The target is a galectin from Diprotodontia, possibly a single domain of it: MAQPIAAYDMNLTQGAFIRIAGDILPDARHFSIDIGEDNSNFALHFNARFNYLGSHHVIICNTKRGDYFGRERKMKHFPFQRGARTEIFIAFDERFFVVKLHDGFVFSFLNRTDTERINYVGTHGDIAVRSLGFE

The starting minibinder is: MRLNFLEAAKEMAKKKGLEGKNPKSIEVNEEELIEIFEKVFGKSSERIKKWFLANSSTFRLVLEEI

Backbone model:
């Protein structure tokens, strides 16, 4: 069973890089990486869905403010495999996030919030995190 | 002035002669990705190599925001 992992109070600013490395569970349904102010306010919610909430093999990105998610953005590129290792790299620029997946796929996601600092990085779901790094 | 990621990636597409095809993504090598990231983040190539280039030598950059 994968336990949630979280880092708090990192005070990351423009130009910060975040690395998440982990093992996707053999029966994975989904996992997420959440980045923002705290565990209720995510500038970036990155959700990989193998089979979850009616989605199959898609990545969903969104923003969460308190109890409310904003407009979902769906990406059909899905390089994750059940039972496999993965690495995800995220760069923060105050205006947006740049995400690189382990297969070299790179995309950007707009920072829809006023946050200038990242004080929370958390993972949830069916990923066993091996390391969480910051710079 | 630093470009945003999409501006820098589109500049690279133009440099590679791909602009007239209006591609949804482009492939770049390590040197090209470093160039893009230096324009976007202003960081040295050593930090970019440490964080973004591990395990990959070619990259597919999406030219539209999601």
């Amino acid at each position: 069973m994968a336990q949630p992992i979280a880092a708090y109070d990192m005070n990351l600013t423009q130009g910060a890089f975040i690395r998440i490395a982990g093992d996707i569970l053999p029966d994975a349904r989904h996992f997420s990486i959440d980045i923002g102010e705290d565990n209720s306010n995510f500038a970036l919610h990155f959700n990989a869905r193998f089979n979850y909430l009616g989605s199959h093999h898609v990545i969903i990105c969104n923003t969460k403010r308190g109890d409310y998610f904003g407009r979902e953005r769906k990406m059909k590129h899905f390089p994750f495999q059940r039972g496999a290792r993965t690495e995800i790299f995220i760069a923060f620029d105050e205006r947006f996030f740049v995400v690189k997946l382990h297969d070299g796929f790179v995309f950007s996601f707009l920072n829809r919030t006023d946050t200038e600092r990242i004080n929370y990085v958390g993972t949830h779901g069916d990923i066993a995190v091996r390391s969480l790094g910051f710079e | 002035m630093r470009l945003n990621f999409l501006e820098a990636a589109k500049e690279m597409a133009k440099k590679k002669g791909l602009e007239g095809k209006n591609p949804k993504s482009i492939e770049v090598n390590e040197e090209e990705l470093i160039e893009i990231f230096e324009k976007v983040f202003g960081k040295s190539s050593e930090r970019i190599k440490k964080w973004f280039l591990a395990n990959s030598s070619t990259f597919r950059l999406v030219l539209e925001e999601i």

All structures and binding effects described here are computed, and none has been measured.

## Variant 1: R60K/I66V

The binder bearing R60K/I66V is predicted to stick to the target about as well as the parent sequence, here the starting design. Binder position 60 lies in a strand whose backbone pairs with target G104 and V106, and lysine preserves both this pairing and the packing against F105. In the binder's terminal loop, V66 trades target C61 for R73 and F109 while keeping the backbone hydrogen bond to S108. These conservative replacements seem to preserve what matters, and neither is carried forward.

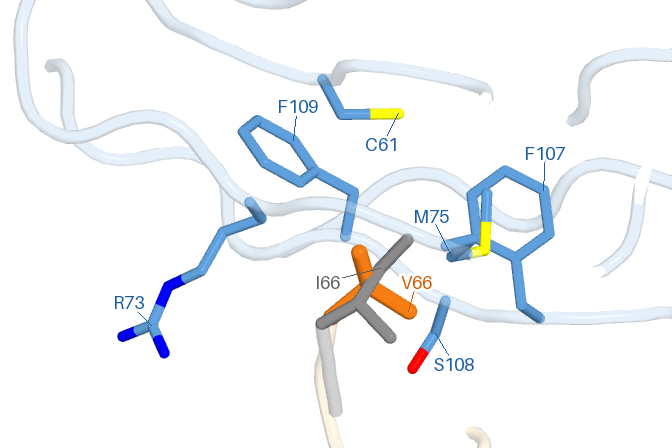
I66V is shown among target C61, R73, M75, F107, S108 and F109, with the old side chain gray, the new one orange and target residues blue. Dashes in these pictures mark polar contacts in a single prediction; the text goes by what most predictions agree on, which may be fewer bonds.

## Variant 2: L3V/F5L

The L3V/F5L variant should bind far less tightly than the parent sequence. F5, in the binder's first helix, spreads across target F96, V98, V106 and S108, whereas leucine reaches only V98. Binder loop residue L3 merely grazes target R95, and valine has no lasting contact. Poorer coverage of the hydrophobic patch by position 5 is the likelier cause, although the replacements are not tested separately.

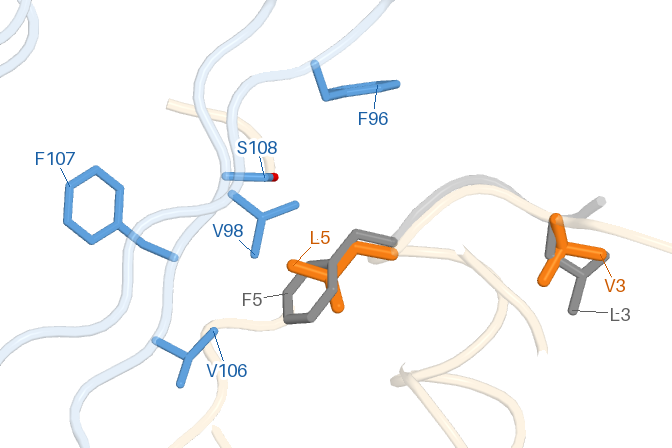
F5L and L3V are shown with target F96, V98, V106, F107 and S108.

## Variant 3: F59H/V62P

For F59H/V62P, the predicted outcome is a large loss of affinity. Both positions lie in the binder's pairing strand. H59 stays against target K100 and G104, adding a hydrogen bond to K100 and contact with V106. P62 still meets target F105 and F107, but the backbone bond to V106 disappears, as does the one from binder I66 to target S108. Proline has no amide hydrogen to donate, which plausibly disrupts the pairing, though histidine may also contribute.

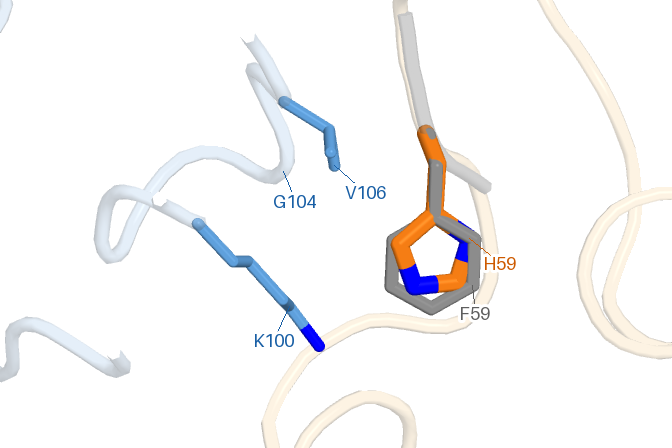
F59H is shown beside target K100, G104 and V106.

## Variant 4: K43F/F52L

With K43F/F52L, the binder is expected to hold the target better than the parent sequence does. Loop residue 43 gives up a hydrogen bond to the backbone of target G15 and lays its new ring against G15 and F17. In the third helix, L52 keeps only target K100 from a phenylalanine footprint that also includes F17, F89 and A91.

Elsewhere, binder F5 gains a backbone bond to target D93, while binder R2 loses its salt bridge there. The benefit may come from this redistribution, and neither replacement can take sole credit. Both enter the parent sequence.

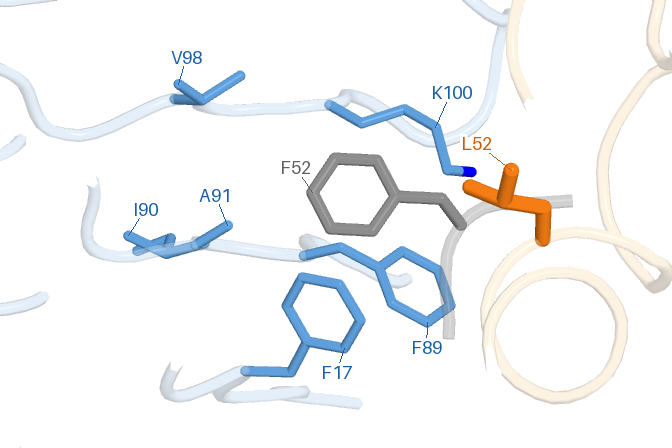
F52L is shown with target F17, F89, A91, V98 and K100.

## Variant 5: W51H/N55V

The W51H/N55V variant should bind less tightly than its parent. W51, in the third helix, covers a broad target surface including F17, R19, F89 and G133 through E135. Histidine retains a hydrogen bond to E135 but rests only against F17. Binder loop position 55 just brushes target H102 in either form, so losing the large indole surface is the more plausible explanation.

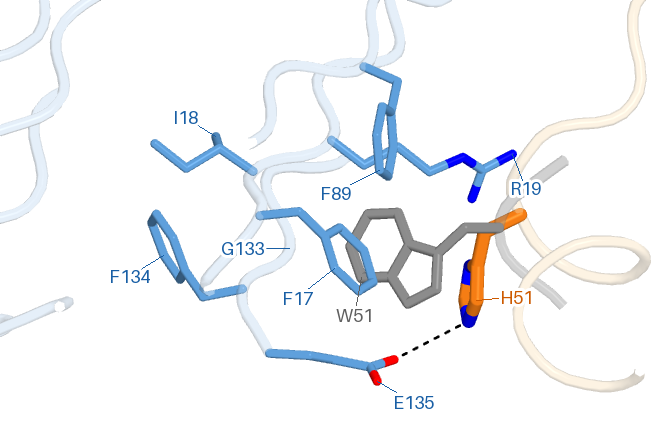
W51H is shown with target F17, R19, F89, F134 and E135.

## Variant 6: G17K/K39S

The prediction for G17K/K39S is a loss of affinity. Neither binder position, 17 in a loop or 39 in the second helix, makes a lasting target contact before or after. Binder L6 leaves target S108, and binder E65 shifts from S108 to L110, but the contacts do not really explain the result. An effect on the fold is possible, since glycine allows unusual turns and serine supports helices less well than lysine.

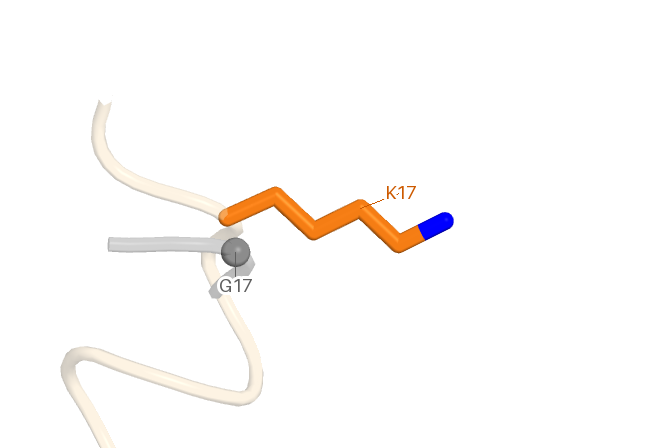
G17K is shown with no target residue near enough to draw.

## Variant 7: R2E/L52K

The binder carrying R2E/L52K is predicted to stick far worse than the parent sequence. L52 lies against target K100, whereas lysine leaves that contact and only skims E87 and F89. A positive charge probably suits this largely nonpolar spot beside a target lysine poorly. Binder F37 and F41 also lose target F17. Binder loop position 2 gives up only a faint contact with target Q14, though its charge reversal could matter too.

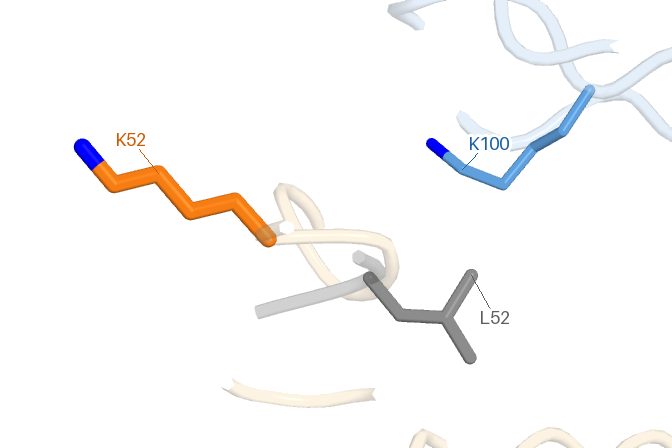
L52K is shown next to target K100.

## Variant 8: V40A/L61V

The V40A/L61V variant should bind more tightly than the parent sequence. In the second helix, alanine drops a marginal contact with target D93, and in the strand, V61 sits against target V106 as leucine does. Binder F37 moves from target F17 to V98. Alanine favors helices and valine favors strands, so a better supported fold may explain a gain that the direct contacts do not. Both replacements are carried forward.

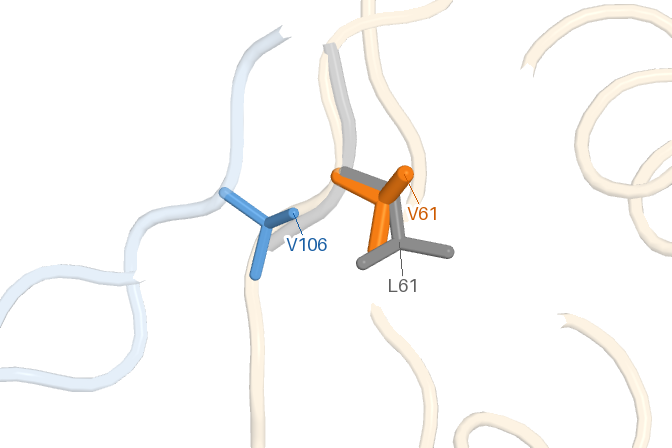
L61V is shown against target V106.

## Variant 9: L53I/S56N

For L53I/S56N, the computed affinity is essentially unchanged. In the third helix, isoleucine loses the packing that L53 makes with target R19 and F89. In the following loop, asparagine turns a loose approach into hydrogen bonds with target K100 and the backbone of H102. The effects may cancel, or both may be small. The parent sequence stays as it is.

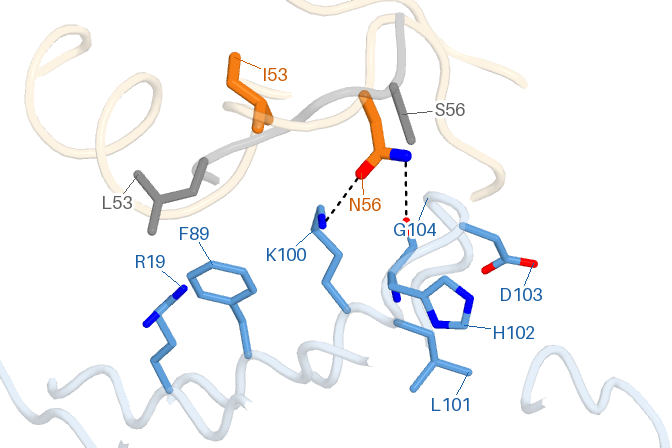
S56N and L53I are shown with target R19, F89 and K100 through G104.

## Variant 10: V61D

The binder bearing V61D is expected to stick far worse than the parent sequence. Valine provides a nonpolar partner for target V106, while the aspartate variant cannot be placed reliably on the target, leaving its contacts unknown. Burying a carboxylate against a hydrophobic side chain is costly, and aspartate forms strands poorly. Either property could account for the loss.

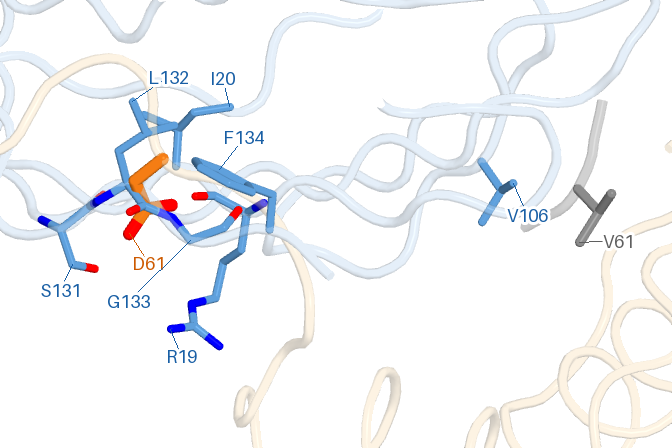
V61D is shown laid onto the parent's pose, with target R19, I20, V106 and S131 through F134.

## Variant 11: V62P/E65Y

The V62P/E65Y variant should bind much less tightly than the parent sequence. Proline again removes the backbone hydrogen bond to target V106, although it touches V106 and F107. In the terminal loop, position 65 moves from target F96 to S108 and L110 on becoming tyrosine. Proline is never tested alone, but two large predicted losses with the same missing bond suggest that strand pairing matters here.

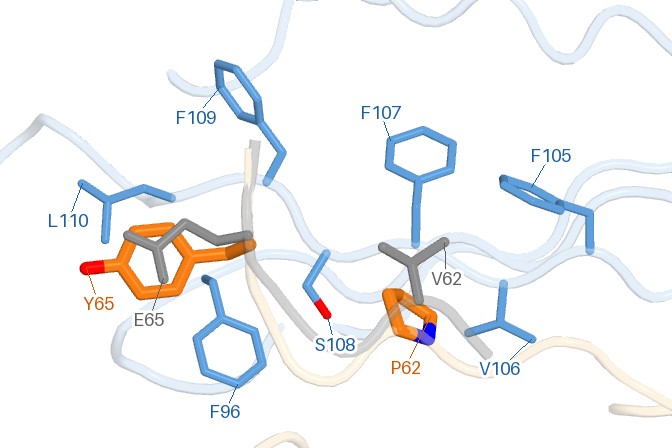
V62P and E65Y are shown with target F96 and F105 through L110.

## Variant 12: F59T

F59T brings a large predicted loss of affinity. The phenylalanine ring lies against target K100 and G104, whereas threonine touches G104 and V106 and leaves K100. Binder L52 loses its packing with that lysine as well. Uncovering the hydrocarbon stem of target K100, with no other side chain taking over, is a plausible cause.

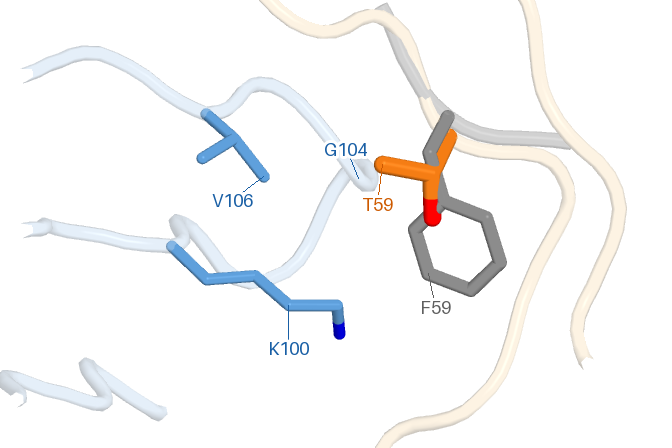
F59T is shown with target K100, G104 and V106.

## Variant 13: I66L

With I66L, the binder is modelled as sticking about as well as the parent sequence. Leucine keeps target C61, R73, F107 and F109 and adds M75. The backbone bond to target S108 persists, while that to L110 goes. As with valine earlier, this terminal site appears to accept different branched aliphatic shapes. Isoleucine is retained.

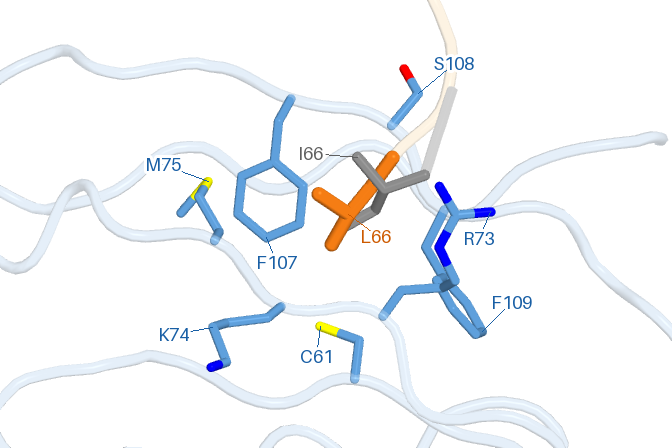
I66L is shown among target C61, R73, M75, F107, S108 and F109.

## Variant 14: F5Q/L53M

The F5Q/L53M variant should bind far more weakly than the parent sequence. Q5 keeps target V98 and forms hydrogen bonds with D93 and S108, but loses V106. M53 keeps target R19 and loses F89. Since L53I/S56N sheds both of those position 53 contacts without a net penalty, suspicion falls mainly on position 5, where polar bonds seem a poor substitute for an aromatic ring.

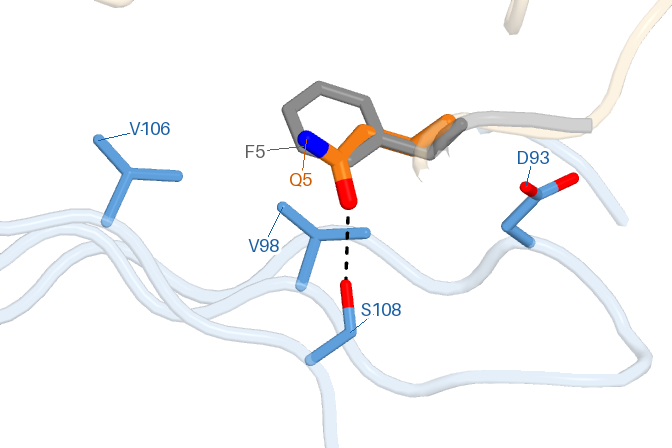
F5Q is shown with target D93, V98, V106 and S108.

## Variant 15: W51F/F59D

The predicted outcome of W51F/F59D is a steep fall in affinity. In this parent, W51 contacts target F17, F89, I90 and K100, while phenylalanine meets F17, R19 and E135. D59 replaces ring packing against target K100 with a salt bridge. Even with binder L33 now reaching K100, that ion pair apparently cannot offset the combined changes, and their separate costs are unknown.

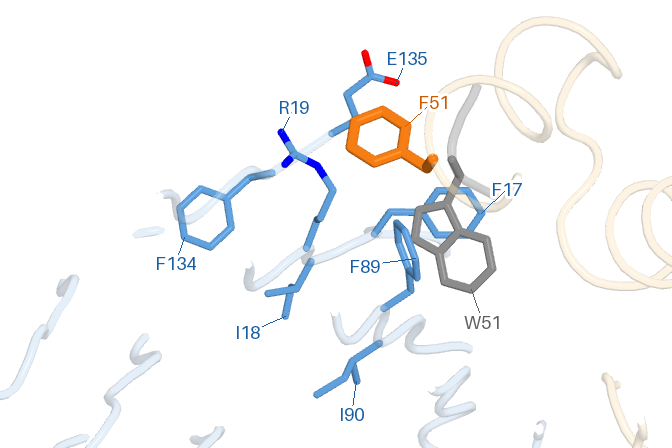
W51F is shown with target F17, R19, F89, I90 and E135.

## Variant 16: F41A/F59S

The binder bearing F41A/F59S is predicted to hold on about as well as the parent sequence. In the second helix, alanine gives up packing against target G15, A91, F92 and D93. S59 leaves target K100 but hydrogen bonds to the backbone of G104.

The contrast with F59T may reflect compensation: besides that new bond, binder F43 takes over target A91 and D93, and binder L33 covers target K100. Unlike W51F/F59D, this variant also keeps the tryptophan. A ring at position 59 is therefore not always required. Neither replacement is adopted.

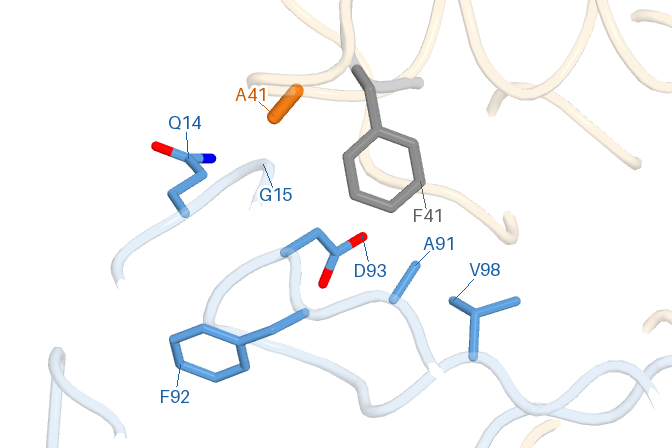
F41A is shown with target Q14, G15, A91, F92, D93 and V98.

## Variant 17: F37A/L52S

The F37A/L52S variant should bind less tightly than the parent sequence. Alanine in the second helix cannot reach target V98 as F37 does, and S52 only grazes target K100. Binder W51 and L53 gain backbone hydrogen bonds to K100, but these apparently fail to repay the lost nonpolar packing. Either replacement, or both, could be responsible.

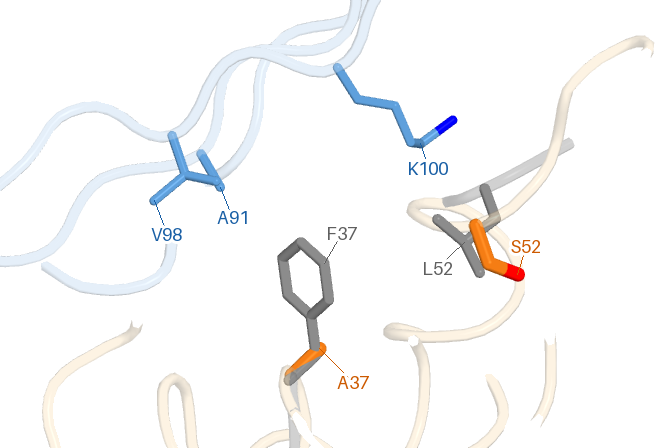
L52S and F37A are shown with target A91, V98 and K100.

## Variant 18: S44L

For S44L, the prediction is a large gain of affinity. Serine in this binder loop has no lasting target contact, while leucine settles against target F17. Nearby, binder I48 gains target F17 and F89, and binder S45 hydrogen bonds to target E135, although binder F43, W51 and L52 each give up some packing. Leucine probably helps by covering the aromatic surface and reseating the adjoining helix. This single replacement joins the parent sequence.

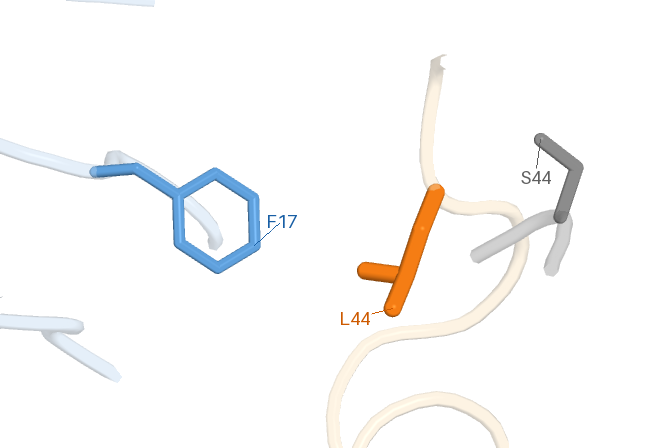
S44L is shown beside target F17.

## Variant 19: R47V

The binder carrying R47V is expected to stick about as well as the parent sequence. R47, in the third helix, forms a salt bridge with target E135 and a hydrogen bond to the backbone of F134. Valine simply rests against E135, while binder W51 gains target F17 and E135. The polar bonds may be worth little in competition with water, or the new packing may balance their loss. Arginine stays.

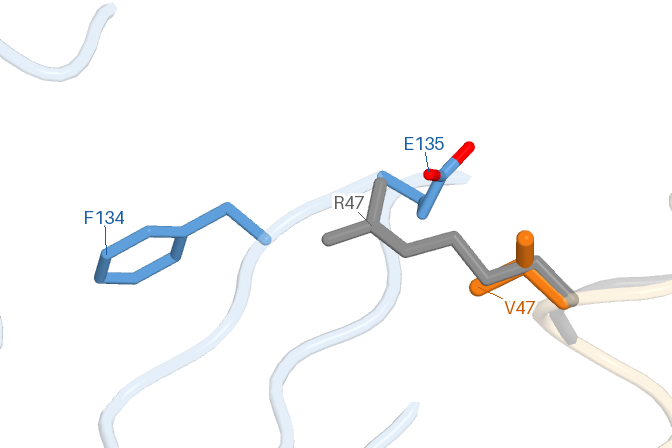
R47V is shown with target F134 and E135.

## The resulting design

The best design is variant 18, which carries V40A/K43F/S44L/F52L/L61V relative to the start. It is predicted to bind far better than the starting design, and its interface is modelled with confidence.

Its sequence is: MRLNFLEAAKEMAKKKGLEGKNPKSIEVNEEELIEIFEKAFGFLSERIKKWLLANSSTFRVVLEEI

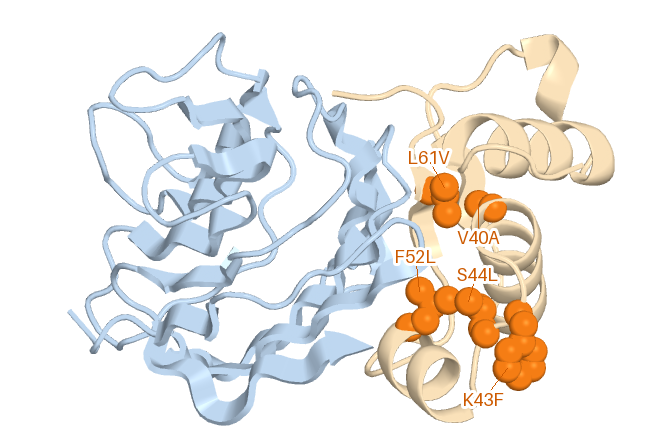
The whole final complex is shown with the target pale blue, the binder pale orange and the side chains that differ from the start as orange spheres.

## What this target wants

The predictions favor a binder that pairs a strand with the target and covers the neighboring hydrophobic surface. Binder positions 60 and 62 supply backbone bonds to target G104 and V106, and position 66 adds one to S108. Position 61 suits a nonpolar strand former such as valine, while 66 accepts isoleucine, leucine or valine. Avoid aspartate at 61 and proline at 62.

For side chain packing, they favor phenylalanine at binder position 5 over target V98 and V106, tryptophan at 51 near target R19 and F89, and leucine at 44 on target F17, the only gain traced to a single replacement. Binder positions 37 and 52 are best kept hydrophobic, and smaller or more polar residues at 5 and 51 are best avoided, although this evidence comes from paired replacements. Phenylalanine is the safer choice at 59, against target K100, with serine tolerated alongside F41A.

Binder position 47 can do without its salt bridge, and added polar bonds generally fail to raise predicted affinity when packing is lost. Residues outside the interface also deserve care, since replacing binder G17 and K39 together weakens predicted binding.